Tuning a minibinder for a cyclic nucleotide-binding domain-containing protein

The starting design is a helical minibinder of 88 residues that leans its first helix against a cyclic nucleotide-binding domain-containing protein. All structures and binding outcomes here are computational estimates, and none has been measured.

Target: MGYEAINLIDKFARIDAQWSPRVVAEMNDVQFKLAKIEGEFIWHRHDDTDEVFIVIEGRLVLEFRDGRVELGSGEMFVVPRGVEHRPIADGECRIMLVEPRGVVNTGDAGGDRTAPNDLWV

Starting design: SEKMKKLAKRAGMLSFLLAKIDDEAYEAAFRLLAVIVNKESKEELKEAARELYEALKEFIEKYNVEKDPDIYEFIQESLEMIEEVIES

Modelled complex:
Amino acid sequence: MGYEAINLIDKFARIDAQWSPRVVAEMNDVQFKLAKIEGEFIWHRHDDTDEVFIVIEGRLVLEFRDGRVELGSGEMFVVPRGVEHRPIADGECRIMLVEPRGVVNTGDAGGDRTAPNDLWV
Amino acid sequence: SEKMKKLAKRAGMLSFLLAKIDDEAYEAAFRLLAVIVNKESKEELKEAARELYEALKEFIEKYNVEKDPDIYEFIQESLEMIEEVIES
Repeated sequence: MGYEAINLIDKFARIDAQWSPRVVAEMNDVQFKLAKIEGEFIWHRHDDTDEVFIVIEGRLVLEFRDGRVELGSGEMFVVPRGVEHRPIADGECRIMLVEPRGVVNTGDAGGDRTAPNDLWV
Repeated sequence: SEKMKKLAKRAGMLSFLLAKIDDEAYEAAFRLLAVIVNKESKEELKEAARELYEALKEFIEKYNVEKDPDIYEFIQESLEMIEEVIES
């Protein structure tokens, strides 16, 4: 039985666009995605799901309406569902996102469920 | 070009925002990003831009996006950038 590690450095090298999350692994209904991000994002929230930010390389600020958390390499934070936040990266930051698969079209036969609607790398 | 880099970044940010909200708008944003990154034809770029434009207009109506000023402004700015591509 063969076991192979997923090398995140190799995976980041294949990501050629910023703000374009790429799935590298799944566990049950949870996806592990890599992204390169830079600059200020907009205020937003996810009402139904928690979202994990893990900084692989760089520095990330997660702004909240009532505070902020700064993350460097090797640090992580879980944004609870319903909490408005804004990611800010001063320089390119390499992150991992951990969150449920976005399967909003579950239940219908065939259709969108069979088409790839997420990017693997 | 700098114009295409800005458009690609915007398309990525749209797909990043929409991934958990609306499949059709997400897929349209992702398709525009893919067309830019893969350096496909100008005809394909315009077609992807038109599709995203229409998907964002529908998204605004479907979710009453006007009630969220931050998202609404971001979508309106995006529509302006995309419209320039369609008309070029």

On binder helix 1, K9, M13, F16 and L17 cover a largely aromatic patch that includes target W19, F41 and H44. The binder's loop residue K20 reaches target H46 and E99. On helix 2, Y26 and F30 meet target N117 and L119 respectively, while F74 on helix 4 rests on target I42. This design is the first lead, and all substitutions are in the binder.

1. The first mutant combines M13Q and L33P. M13 lies against target W19 and F41, and L33 on helix 2 grazes target A17 and S20. Set against the current lead, its predicted binding is about the same, so neither substitution is kept. Q13 retains both aromatic neighbors and adds a hydrogen bond to the target E40 backbone. Lost contacts at binder K9 and Y26 may offset that gain.

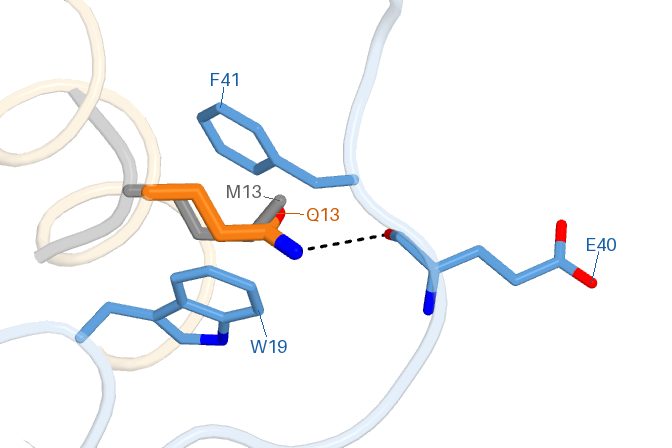
M13Q with target W19, E40 and F41; in close-ups, the old side chain is gray, the new one orange and target residues blue. Only one of the repeated predictions is pictured each time, with dashes for its possible hydrogen bonds; the text follows the consensus of the predictions, so the two can differ.

2. A19P changes the loop after helix 1, and E51N changes helix 3. Neither original residue contacts the target consistently. The mutant is predicted to bind far more strongly and becomes the current lead. P19 only brushes target H46 and N51 makes no lasting contact, but the binder repositions. The F16 backbone now hydrogen-bonds to target H46, I21 meets target T49, and Y26 trades its bond to target N117 for one to target K33. Proline may stiffen the loop in a useful shape, although the two substitutions cannot be separated.

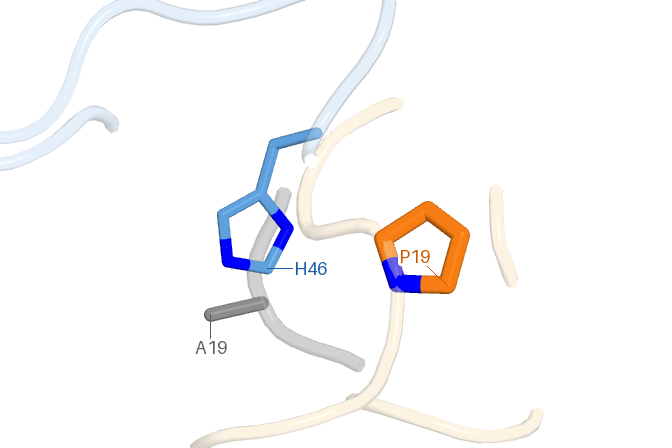
A19P beside target H46, with the old binder laid onto the new pose.

3. Next come K9R and M13Q. Both original residues touch target W19, and M13 also touches target F41. Following these substitutions, the modelled complex is more stable, and both are carried forward. The contact partners are unchanged, so they do not explain the gain. Arginine's flat, charged tip may suit the tryptophan ring.

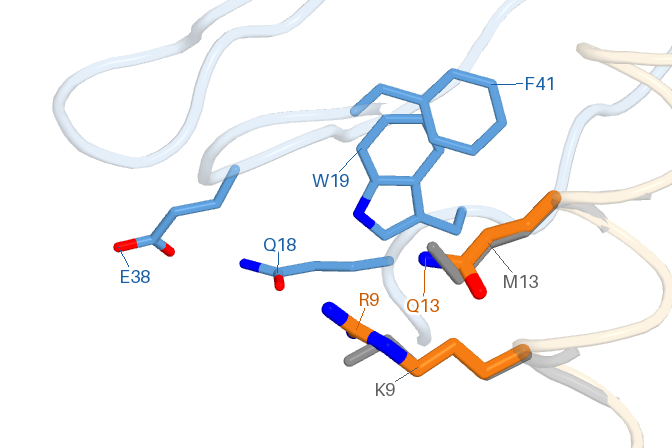
K9R and M13Q with target Q18, W19, E38 and F41.

4. This mutant carries F16D and D22E. F16 nestles among target W19, P21, I37, F41 and L97, while D22 in the loop skims target V103. Its predicted binding is far inferior to the current lead's, and both are discarded. No reliable bound arrangement emerges. The likelier cause is F16D, which puts a small charged group where a ring fills a hydrophobic pocket.

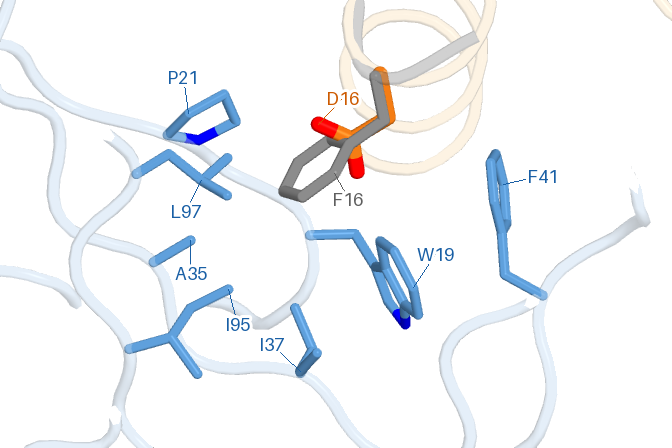
F16D among target W19, P21, I37, F41 and L97, with the mutant laid onto the earlier design's pose.

5. K20H and D23A both alter the loop. K20 forms a salt bridge with target E99, and D23 lightly touches target V103. The mutant is expected to bind far less strongly and is dropped. H20 rests on target T49 without the salt bridge, and A23 grazes target G102 and V103. The F16 bond to target H46 and the I21 contact with target T49 also vanish, suggesting a wider disturbance around the loop.

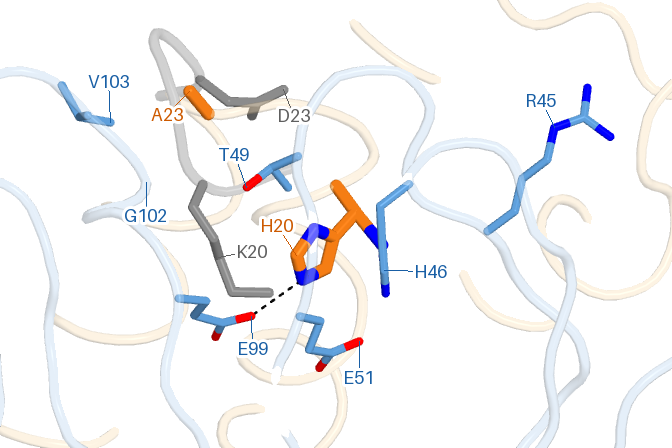
K20H and D23A near target H46, T49, E99, G102 and V103, with the old binder laid onto the new pose.

6. Q13M restores methionine beside target W19 and F41. It comes with E27A on helix 2, where E27 touches target G102 and hydrogen-bonds to the target V103 backbone, though near the like-charged target D118. The predicted complex is far less stable, so the lead stands. M13 keeps the same partners, but A27 only brushes target P116 and the binder moves. Losing the glutamate's hold on the target loop probably outweighs any relief of repulsion.

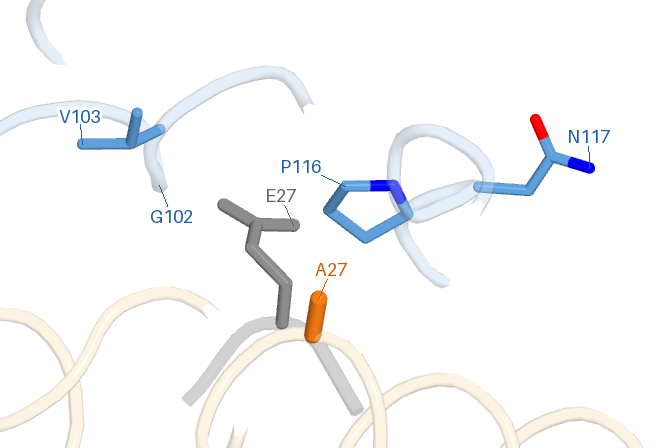
E27A with target G102, V103, P116 and N117.

7. L18Q replaces a loop leucine that skims target H46, and A34V enlarges a helix 2 residue lying against target L119. Computed binding falls far below the current lead's, and neither is retained. The model cannot place the binder with confidence. Leucine may support the loop's shape, or valine may crowd its neighbors.

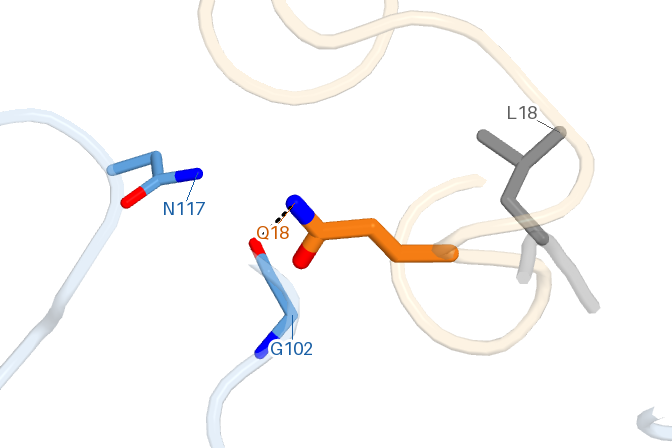
L18Q with target G102 and N117.

8. Q13R and L17F enlarge two helix 1 residues. Q13 sits on target W19 and F41, and L17 on target F41, I42 and H44. The mutant is predicted to bind far less strongly and is set aside. Both positions keep their partners, and R13 adds a hydrogen bond to the target E40 backbone. However, binder E27, R31 and L33 lose contacts, so extra bulk on helix 1 may pry helix 2 away.

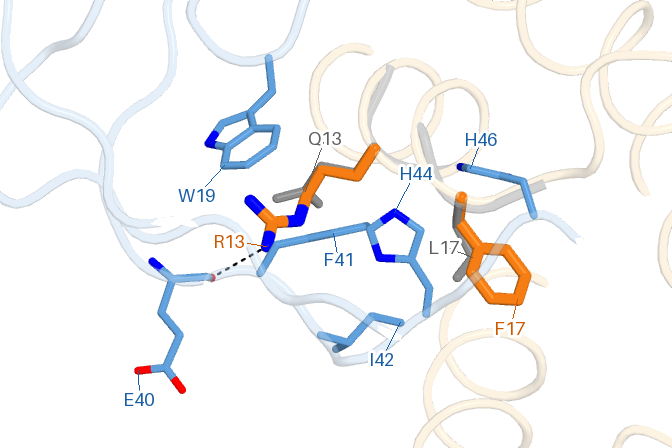
Q13R and L17F with target W19, E40, F41, I42, H44 and H46.

9. Y26W and R31L fall on helix 2. Y26 hydrogen-bonds to target K33 and touches target G102, while R31 lies along target N117. The modelled complex is far less stable, and the lead is unchanged. W26 moves to target R101 and L31 to target P116. Tryptophan lacks tyrosine's hydroxyl, and the missing bond to target K33 may account for part of the loss.

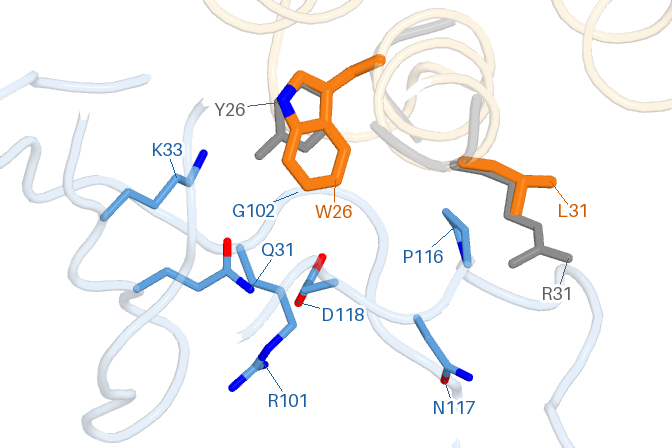
Y26W and R31L with target K33, R101, G102, P116 and N117.

10. K20H, F30A and L33V come together. K20 pairs with target E99, F30 covers target P21, V23, D118 and L119, and L33 touches target S20, P21 and L119. Predicted binding is about level with that of the current lead, which stays. A30 touches target N117, and V33 keeps target L119. The binder settles differently, with new hydrogen bonds from H20 to the target P100 backbone and between the backbones of Q13 and target W19. These may compensate, so the salt bridge and the F30 ring appear dispensable in this alternative fit.

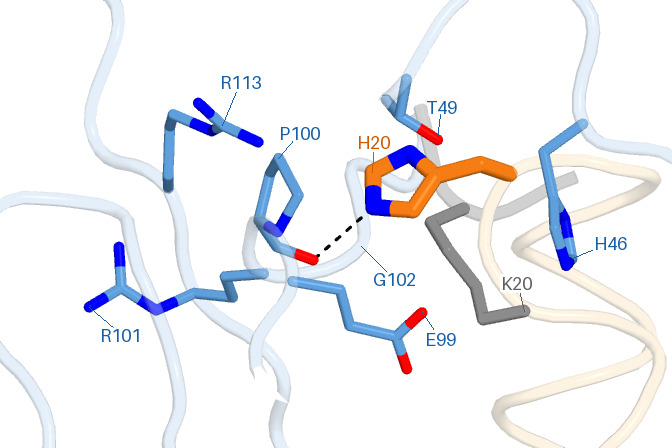
K20H with target H46, T49, E99 and P100.

11. E27D shortens the side chain that reaches target G102 and V103, and F74A removes the ring resting on target I42. The mutant is expected to bind far less strongly and is not kept. Its position on the target is uncertain. Aspartate may fall short of the target backbone, and alanine may leave a gap beside target I42.

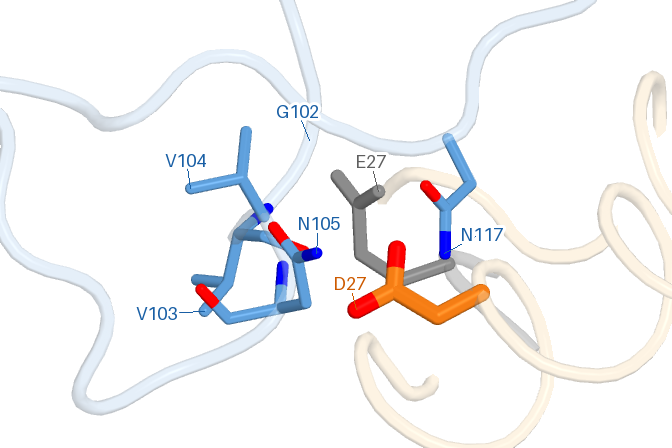
E27D with target G102, V103, V104 and N117.

12. R9K returns lysine to the position against target W19, alongside L18Q at the leucine skimming target H46. The predicted complex is far less stable, and both are dropped. No dependable placement is found. Earlier leads tolerate lysine here, whereas both L18Q mutants lose a clear pose, so suspicion falls mainly on L18Q.

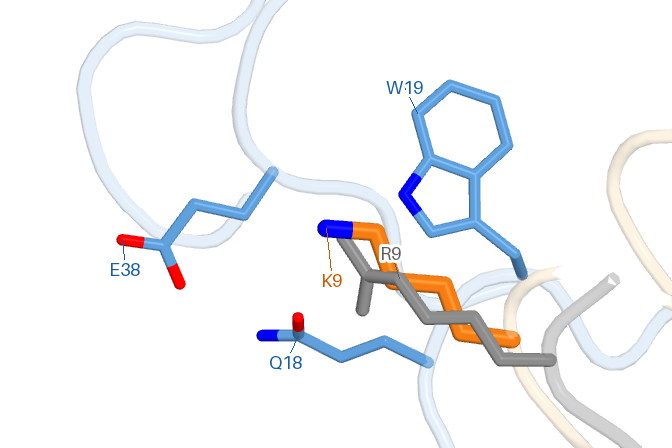
R9K with target Q18, W19 and E38.

13. Y26E replaces the tyrosine bonded to target K33, and L33Y replaces the leucine against target S20, P21 and L119. Computed binding is far inferior to that of the current lead, which is retained. The model finds no convincing complex. Glutamate could in principle pair with lysine but lacks the ring's surface, and tyrosine may be too large at binder position 33.

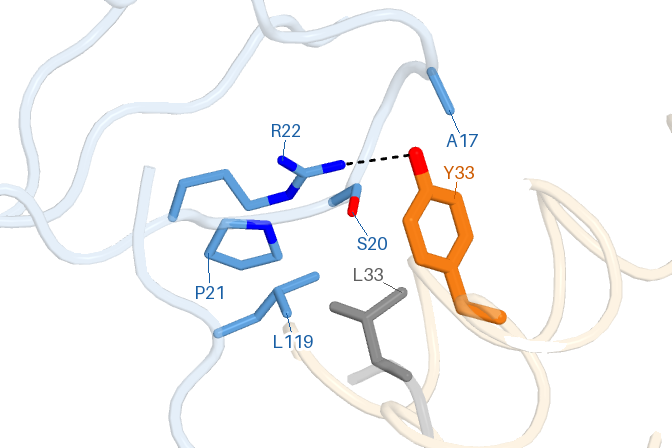
L33Y with target A17, S20, P21, R22 and L119.

14. This mutant combines S15T, D23A and L33V. S15 on helix 1 grazes target P21, D23 grazes target V103, and L33 lies against target S20, P21 and L119. It is predicted to bind more strongly and becomes the current lead. T15 and V33 touch the target only lightly, but A23 sits against target G102 and V103 and forms a backbone hydrogen bond with the latter. Binder I21 also gains target D48, and F30 gains target K33. Smaller side chains may allow a closer approach, but context matters, since D23A and L33V each appear earlier without a gain.

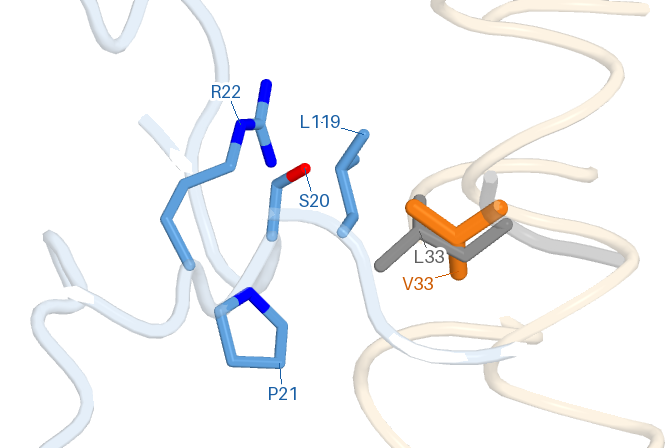
L33V with target S20, P21, R22 and L119.

15. The next substitutions are K20R, Y26V and A34V. K20 holds target E99 and the target V103 backbone, Y26 engages target K33 and G102, and A34 touches target L119. The modelled complex is far less stable, so none is kept. R20 bonds to the target R101 backbone instead, V26 only skims target N117, and V34 stays on target L119. The binder moves, and losing the links to target K33, H46 and E99 together probably explains the decline.

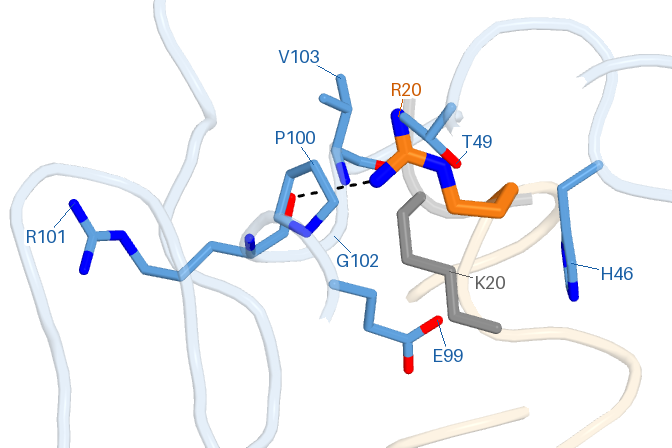
K20R with target H46, E99, R101 and V103.

16. L18V changes the leucine near target H46, and R31Q changes the arginine along target N117. Predicted binding is far inferior to the current lead's, and both are discarded. V18 brushes target H46, G102 and V103, while Q31 has no lasting partner. As the binder shifts, F16 loses target I37 and H46, and K20 loses its packing against target E99. This again suggests that L18 supports the loop, though R31Q may contribute.

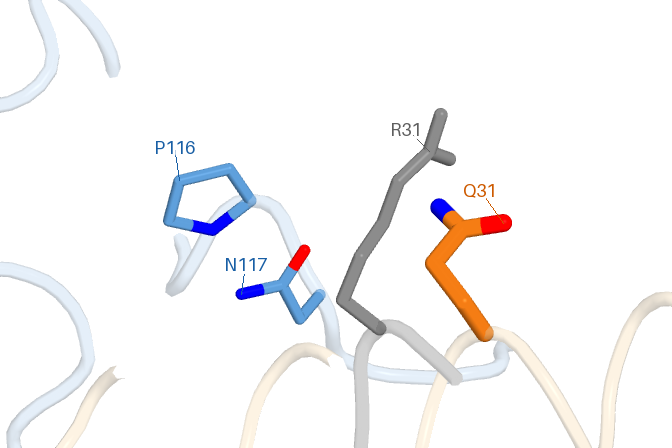
R31Q with target P116 and N117.

The best design overall is mutant 14, which carries K9R, M13Q, S15T, A19P, D23A, L33V and E51N. Its interface is modelled with confidence, and its predicted binding is far stronger than the starting design's.

Final design: SEKMKKLARRAGQLTFLLPKIDAEAYEAAFRLVAVIVNKESKEELKEAARNLYEALKEFIEKYNVEKDPDIYEFIQESLEMIEEVIES

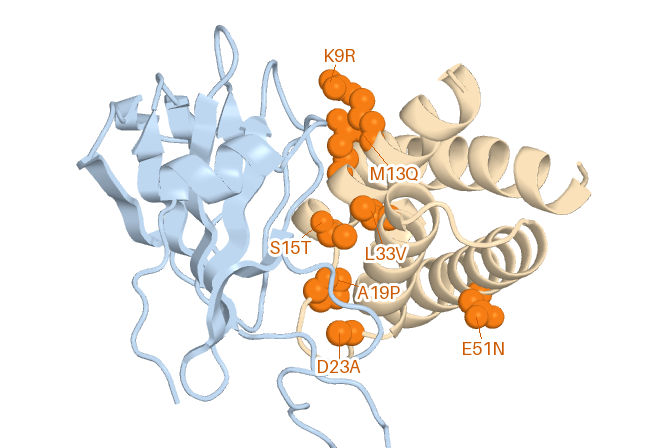
The whole final complex, with the target pale blue, the binder pale orange and side chains that differ from the start as orange spheres.

Because the substitutions come in groups, preferences at single positions remain inferences. The predictions favor an aromatic F16 in the pocket around target W19, F41 and L97, with a moderately sized L17 and the F74 ring near target I42. Long polar side chains, R9 and Q13, suit the edge of this patch.

In the binder's loop, the predictions favor L18, P19 and a small A23, with the backbone hydrogen-bonding to target V103 and K20 pairing with target E99. On helix 2, they favor the ring and hydroxyl of Y26 at target K33, long polar E27 and R31 near target N117, and compact V33 and A34 near target L119. F30 contacts the target broadly, though one rearranged mutant manages without it.

The predictions argue against charge at binder position 16, added bulk at 13 and 17 together or at 34, shortening E27, and replacing Y26 or L18. Even a residue that scarcely touches the target may hold the contacting ones in place.